Biochemist: The target is HisH, a subunit of bacterial imidazole glycerol phosphate synthase.

Its sequence is: MSSDKKALTAVLDYGMGNLFSVSKALEVSGHAVTMVSSGAPPEEATHLVLPGVGAFAQGMENLVERGFDRVILDWISSGRPFLGICLGMQLLFDESFEFGHYRGLGVFEGSVVGFDPMKGKVPHMGWNQIEKKREVEILKGLPDQFDAYFVHSFHVVAKKEPDIAGITDYQGKFTSIVASGPVFGVQFHPEKSQSAGLAILESFAKCQKGEK

The starting nanobody, numbered sequentially along the chain, is: QVQLVESGGALVQPGGSLRLSCAASGFGARIGIMRWYRQAPGKEREWVAAIHIESGRTTYEDSVKGRFTISRDDARNTVYLQMNSLKPEDTAVYYCAAYVLGIDPRTGRLKTLDHWGQGTQVTVSS

Modelled complex:
């Protein structure tokens, strides 16, 4: 049975970056997009996206100021599809060491740490390869290795091996994709990653509410 | 240890005003953001307003913008919610919540979702 129901996708705008490209990439990938700047998404929303760029601490403060921290946690506990992009992936983790020590949303066990400027250029910027570590819904149809566009100075360190869905080599291996049921995080920018990025967003649109 | 106490809830007529207070104690200088939530009968708890304690920056849910104002006292251990032009749909239990900066030394985790007050009832009816 094909999934012919259109994804009604809420994108959380918490003031961290320009969301135009994310919104357009979602639209061309089969999502009807609504932007949410505070409070809860519409009741009819079927998918939730947390995008963003910038500092972890500022991201967390902005989420909390708009009531999005509770919204995200309640959404995820309901089993509905969720995607964190770049900063939005990082905010899903327990904590970050970016310019201090800050608590995240705690959806995934682990930490956010910086790349070492003594080992190479920071930020990690440009096209790089992702190696699939396991099959997850958003990677359906993609090859075992594919390229995506990265721009970040910090990366997650996932504590639980089953949460790791993709890895990338920059100053050693780091986690570039996390997944747990219908909850996903990608460190790269699918909206800037051409056909592979759009395929990921299209597969996300086909994800269904999971079992609680 | 840490405590949030709401007060000021009452029965008012449509178009009326109320001022809610939230007194915070046991947090020291760790509070970063104070928030108001509300829960109407049979509904989920919903975010209403927030204030960043250090900067004074405020944010509001769309349905209360222009009617509600969140503020803080000079000592930054009490926040207020001034509610004007009240409507029947504002009827709810109002809760204060705190987002704490940094990591709890005992657990190593920040527990902002665990810092709620007991709530204060606001009823708007004729």
């Amino acid at each position: 049975m094909s999934s012919d129901k259109k994804a009604l996708t809420a994108v959380l705008d918490y003031g961290m970056g320009n969301l135009f490209s994310v919104s357009k990439a979602l639209e061309v990938s089969g999502h009807a997009v609504t932007m949410v700047s505070s409070g809860a998404p519409p009741e009819e929303a079927t998918h939730l996206v947390l995008p963003g760029v910038g500092a972890f601490a500022q991201g967390m403060e902005n989420l909390v100021e708009r009531g999005f921290d509770r919204v995200i946690l309640d959404w995820i506990s309901s089993g509905r599809p969720f995607l964190g992009i770049c900063l939005g992936m990082q905010l899903l983790f327990d904590e970050s060491f970016e310019f201090g020590h800050y608590r995240g949303l705690g959806v995934f066990e682990g930490s956010v740490v910086g790349f070492d400027p003594m080992k190479g250029k920071v930020p990690h910027m440009g096209w790089n390869q992702i190696e699939k570590k396991r099959e997850v819904e958003i990677l359906k149809g993609l090859p075992d290795q594919f390229d995506a566009y990265f721009v970040h100075s910090f990366h997650v360190v996932a504590k639980k091996e089953p949460d790791i869905a993709g890895i990338t080599d920059y100053q050693g291996k780091f986690t570039s994709i996390v997944a747990s049921g219908p909850v996903f995080g990608v460190q790269f920018h699918p909206e800037k990653s051409q056909s592979a990025g759009l395929a990921i967003l299209e597969s996300f649109a086909k994800c269904q509410k999971g079992e609680k | 240890q840490v405590q949030l106490v709401e007060s000021g809830g009452a029965l008012v007529q449509p178009g009326g005003s109320l001022r809610l207070s939230c007194a915070a104690s046991g947090f020291g200088a760790r509070i970063g953001i104070m928030r108001w939530y509300r829960q109407a009968p049979g509904k989920e708890r919903e975010w209403v307003a927030a204030i960043h304690i250090e900067s004074g920056r405020t944010t509001y849910e769309d349905s209360v913008k222009g009617r509600f104002t969140i503020s803080r006292d000079d000592a930054r251990n009490t926040v207020y919610l001034q509610m004007n032009s009240l409507k029947p749909e504002d009827t709810a239990v109002y809760y204060c919540a705190a987002y704490v900066l940094g990591i709890d030394p005992r657990t190593g985790r920040l527990k902002t979702l665990d810092h709620w007050g007991q709530g204060t009832q606001v009823t708007v009816s004729s």

Structural biologist: All the structures and outcomes here are computed predictions, untested by experiment.

Biochemist: What does I103L/R109Q do in the nanobody's CDR3?

Structural biologist: Predicted affinity falls, so the starting design remains the current lead. Binder Ile103 rests against target His101, while binder Arg109 has no steady partner. The mutant cannot be placed reliably on the target, and neither edit can be blamed alone.

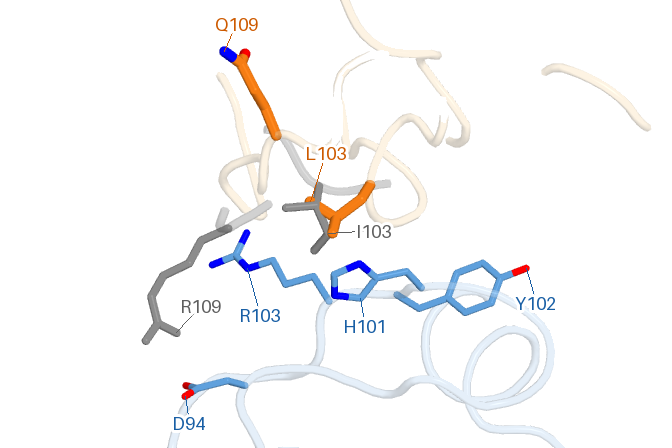
I103L/R109Q is overlaid on the earlier pose near target His101, Tyr102 and Arg103, with old side chains gray, new ones orange and target residues blue. Only one of the repeated predictions is pictured each time, with dashes for its possible hydrogen bonds; a bond that most other predictions lack is treated as absent in the text.

Biochemist: What about G32R, in CDR1?

Structural biologist: The modelled interface improves, and this mutant becomes the current lead. Binder Gly32 makes no lasting contact, whereas arginine forms a salt bridge with Glu61 on a target helix. A long, positive side chain probably suits a position within reach of that acid. Framework Trp47 also gains contact with target Gly39.

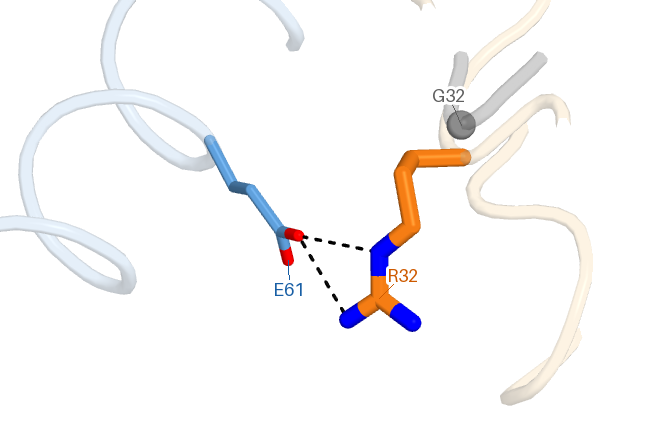
G32R is shown with target Glu61.

Biochemist: And R30E/H52R, spanning CDR1 and CDR2?

Structural biologist: Predicted affinity is about the same, so neither edit is kept. Binder position 30 has no steady contact before or after. Binder His52 hydrogen-bonds to target Glu61 and lies against Glu65, while arginine forms salt bridges with both, without a net benefit for the pair of edits.

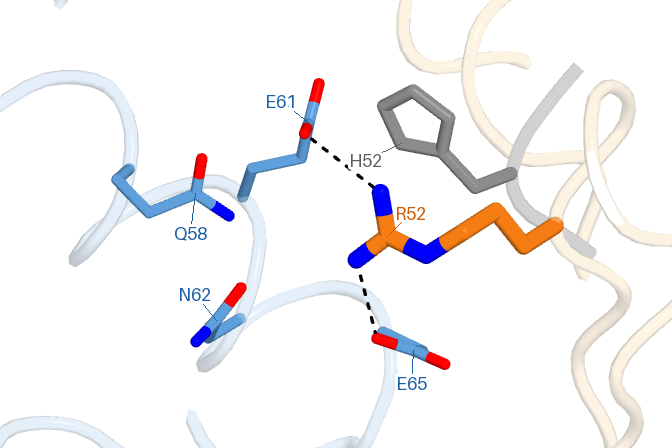
H52R is shown with target Gln58, Glu61, Asn62 and Glu65.

Biochemist: How does A50N fare in CDR2?

Structural biologist: It is computed to be strongly unfavorable and is dropped. Binder Ala50 sits against target Glu65, and with asparagine no dependable binding pose emerges. My inference is that a spot suited to a methyl group cannot accommodate a larger, polar amide.

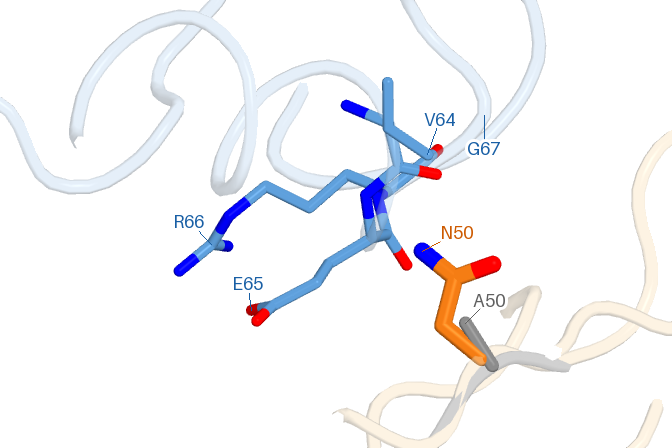
A50N is overlaid on the earlier pose beside target Val64, Glu65, Arg66 and Gly67.

Biochemist: What happens with T59R, in the same loop?

Structural biologist: Predicted affinity rises, and the edit joins the current lead. Binder Thr59 hydrogen-bonds to the backbone of target Glu65. Arginine instead forms a salt bridge with that glutamate and lies along both it and target Arg66. The attraction and packing apparently outweigh having two arginines close together.

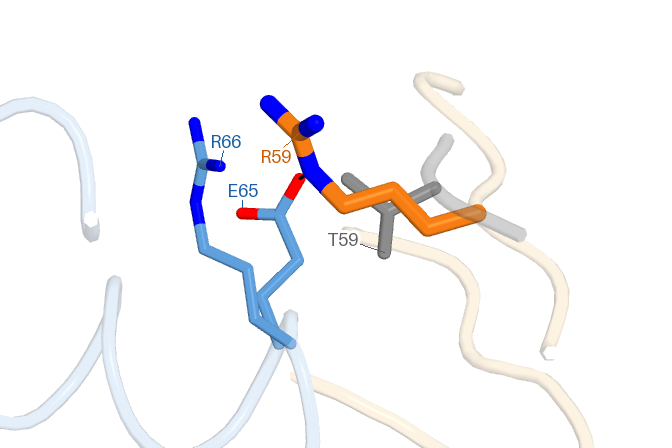
T59R is shown with target Glu65 and Arg66.

Biochemist: Back in CDR3, what comes of K111S/L113Y?

Structural biologist: The pair is predicted to boost binding, and both edits carry forward. Binder Ser111, like the lysine before it, touches target His101 and hydrogen-bonds to its backbone. Binder residue 113 only grazes target Arg103, whether leucine or tyrosine.

Elsewhere, binder Asp104 gains a salt bridge with target Arg103 and binder Arg109 meets target His101, although binder Arg106 approaches the like charge of target Arg103. The loop may settle better as a whole, but I cannot credit either edit separately.

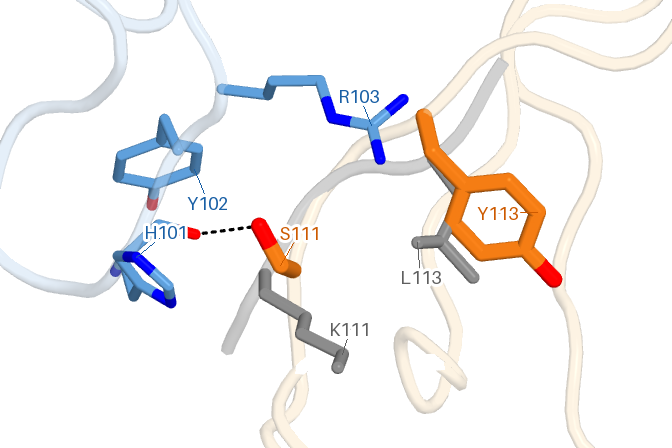
K111S/L113Y is shown with target His101, Tyr102 and Arg103.

Biochemist: And Y99R, also in CDR3?

Structural biologist: Predicted affinity falls sharply, so tyrosine stays. Binder Tyr99 lies against target Glu61 and Val64, while the mutant's placement is uncertain. Despite the nearby acid, arginine seems a poor substitute for an aromatic ring next to hydrophobic valine.

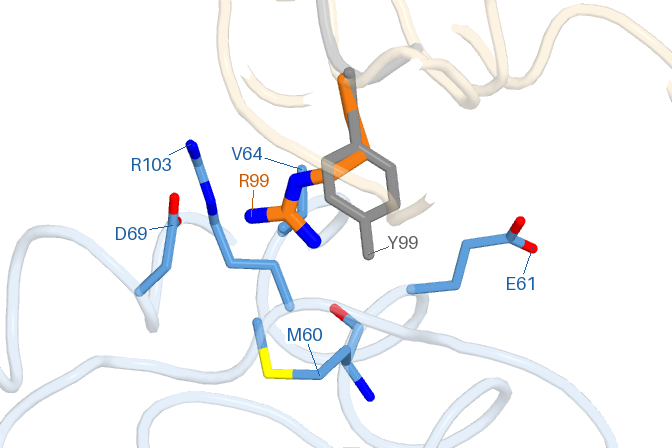
Y99R is overlaid on the earlier pose near target Met60, Glu61 and Val64.

Biochemist: What does reversing a charge with R59D do?

Structural biologist: The modelled interface deteriorates badly, and the current lead stands. Binder Arg59's salt bridge to target Glu65 disappears, and aspartate merely brushes target Ser37, Ser38, Glu65 and Arg66. It is probably too short to pack well and is repelled by the glutamate. Binder Ser111 also loses its hydrogen bond to the backbone of target His101.

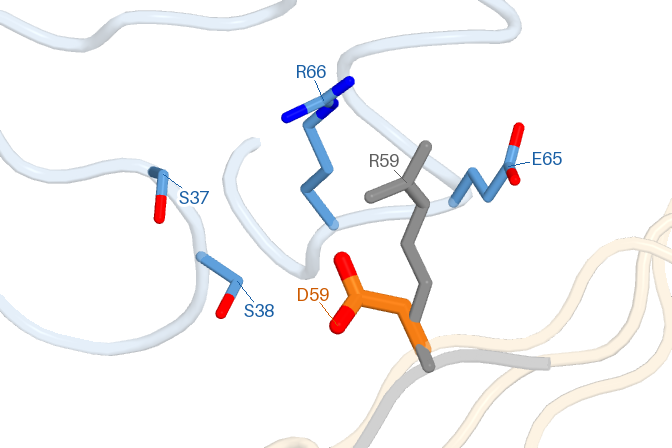
R59D is shown with target Ser37, Ser38, Glu65 and Arg66.

Biochemist: How about Y99T?

Structural biologist: It is predicted to diminish binding greatly and is set aside. There is no trustworthy pose, but threonine is presumably too small to cover target Glu61 and Val64 as tyrosine does. Together with Y99R, this suggests the position needs a broad aromatic surface.

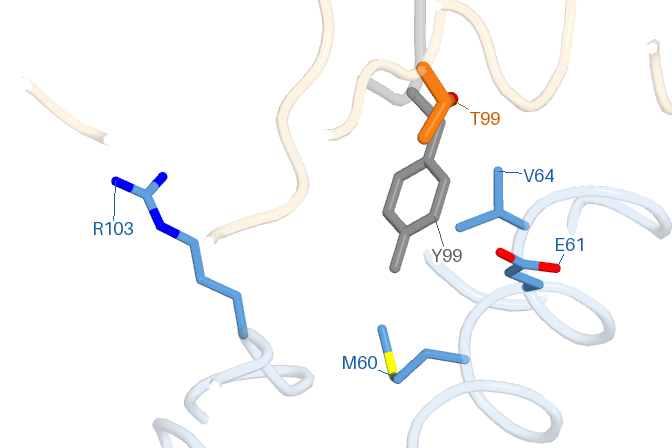
Y99T is shown with target Met60, Glu61, Val64 and Arg103.

Biochemist: What is the effect of T112D, further along CDR3?

Structural biologist: It is computed to be roughly neutral and is not retained. Binder Thr112 contacts target Tyr102 and hydrogen-bonds to the backbone of target Arg103, whereas aspartate only skims that arginine.

Other shifts may cancel out. For example, binder Arg35 gains a hydrogen bond to the backbone of target Val64, and binder Leu110 meets target His101 and Tyr102, but binder Asp104 loses its salt bridge with target Arg103.

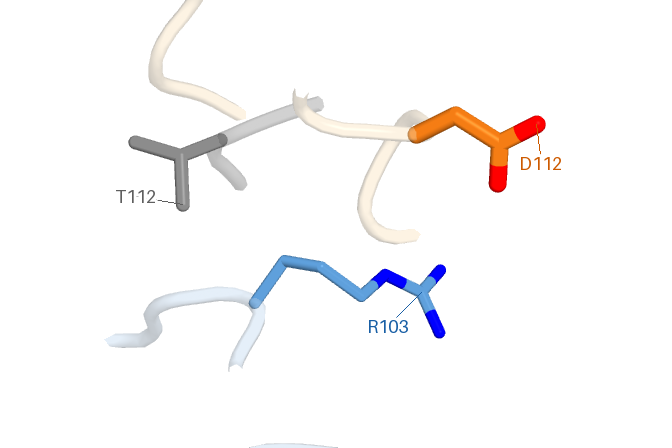
T112D is shown by target Arg103, with the old binder overlaid on the new pose.

Biochemist: What if R59T restores the original threonine?

Structural biologist: Predicted affinity falls, so arginine remains. Threonine recovers its hydrogen bond to the backbone of target Glu65 but gives up the salt bridge and packing. That agrees with the earlier comparison, now with an altered CDR3.

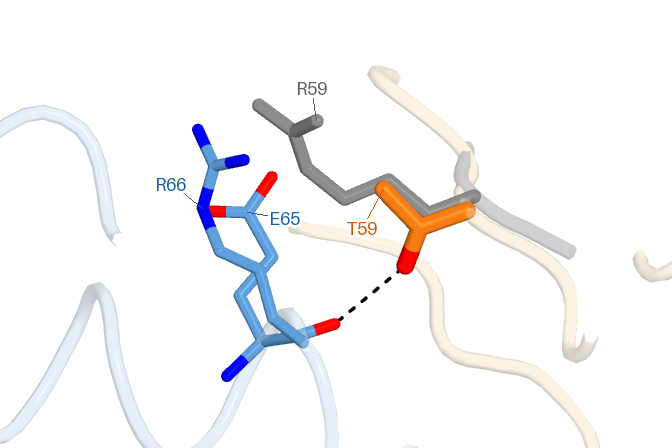
R59T is shown with target Glu65 and Arg66.

Biochemist: And H52R by itself?

Structural biologist: Predicted affinity hardly moves, and the current lead keeps histidine. Its hydrogen bond to target Glu61 gives way to salt bridges with Glu61 and Glu65 and a hydrogen bond to target Asn62, while binder Arg109 loses contact with target His101. Both acids already have arginine partners, so another may add little.

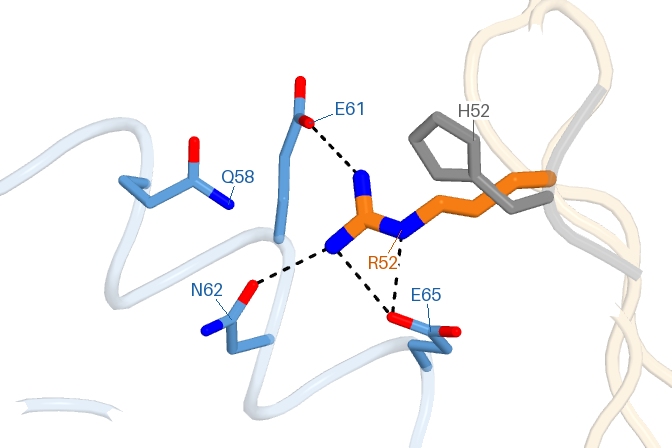
H52R is shown among target Gln58, Glu61, Asn62 and Glu65.

Biochemist: What does L101T do in CDR3?

Structural biologist: It is computed to be favorable, making this mutant the current lead. Binder Leu101 has no steady contact, and threonine only just reaches target Tyr102. Meanwhile, binder Arg32 loses packing against target Glu61, binder Asp104 its salt bridge with target Arg103, and binder Ser111 its hydrogen bond to target His101. These contacts do not explain the gain.

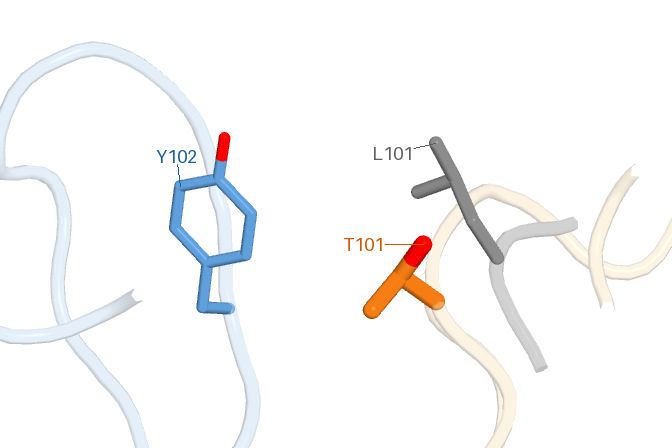
L101T is shown with target Tyr102.

Biochemist: How does R35K fare in CDR1?

Structural biologist: The modelled interface deteriorates markedly, so arginine is kept. Both side chains touch target Val64 and form a salt bridge with target Asp69, but lysine lacks the hydrogen bond to the valine's backbone. Arginine's branched guanidinium group can serve both partners at once, which probably matters beyond charge alone.

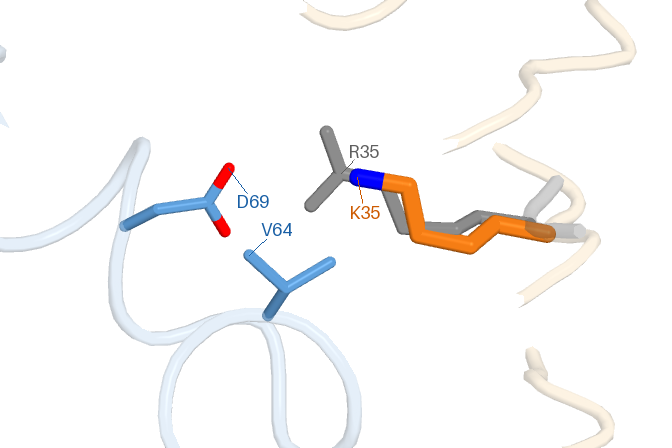
R35K is shown with target Val64 and Asp69.

Biochemist: What about R59W?

Structural biologist: Predicted affinity falls steeply, leaving the current lead unchanged. Tryptophan still lies against target Glu65 and Arg66 but cannot form the salt bridge. Binder His52 also loses its hydrogen bond to target Glu61. In return, binder Ser111 regains its bond to target His101, and binder Arg45 no longer sits near target Arg70. Bulk apparently cannot replace positive charge here.

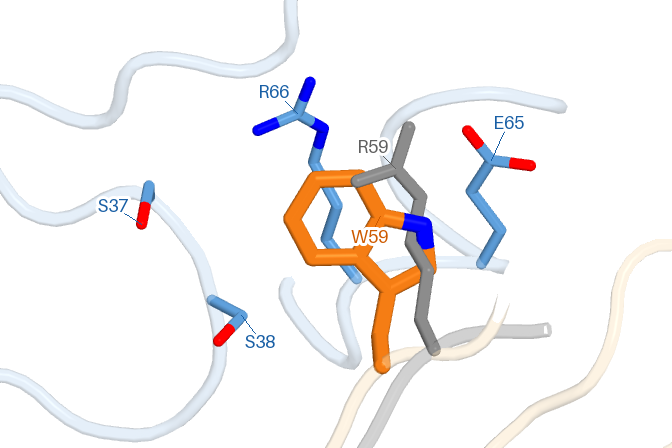
R59W is shown with target Ser37, Ser38, Glu65 and Arg66.

Biochemist: And R57E, in CDR2?

Structural biologist: It is predicted to diminish binding severely and is not adopted. Binder Arg57 forms a salt bridge with target Glu65, and the mutant has no reliable pose. Glutamate likely turns that attraction into repulsion.

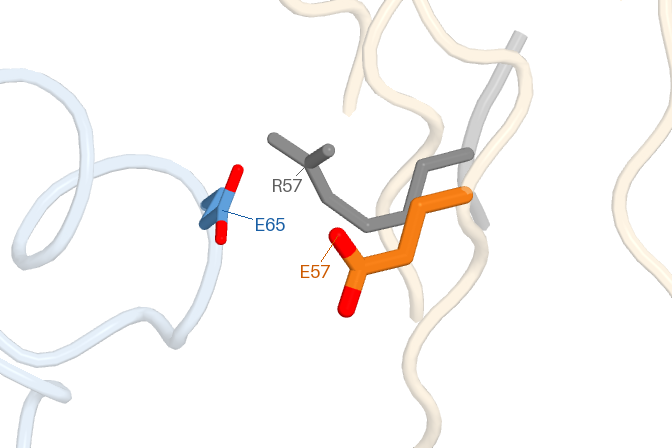
R57E is shown with target Glu65.

Biochemist: Which design ranks highest overall?

Structural biologist: The one carrying G32R/T59R/L101T/K111S/L113Y. Its predicted affinity is far above that of the start, and its interface is modelled with confidence.

Its sequence is: QVQLVESGGALVQPGGSLRLSCAASGFGARIRIMRWYRQAPGKEREWVAAIHIESGRTRYEDSVKGRFTISRDDARNTVYLQMNSLKPEDTAVYYCAAYVTGIDPRTGRLSTYDHWGQGTQVTVSS

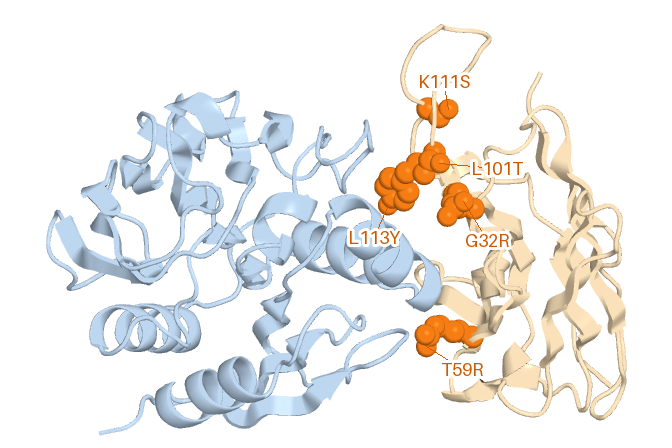
The whole final complex shows the target in pale blue and the binder in pale orange, with side chains that differ from the start as orange spheres.

Biochemist: So what does this target want from a binder?

Structural biologist: The predictions favor positive side chains facing the acids of its helical patch: binder Arg32 at target Glu61, binder Arg57 and Arg59 at target Glu65, and binder Arg35 at target Asp69 and the Val64 backbone. Histidine suffices at binder position 52.

For packing, they favor a small Ala50 and an aromatic Tyr99 in the binder, the latter covering target Met60, Glu61 and Val64. Binder Ile33, Tyr37 and Trp47 add contact, though no mutant tests them. In the final model, binder Leu110 and Ser111 hold target Arg103 through backbone hydrogen bonds, and binder Tyr113 nestles among target Met60, Val64 and Leu105 while hydrogen-bonding to Asp69. Threonine is preferred to leucine at binder position 101, for unclear reasons.

In the binder, the predictions argue against acids at 57 or 59, threonine or tryptophan at 59, lysine at 35, asparagine at 50, and losing the ring at 99.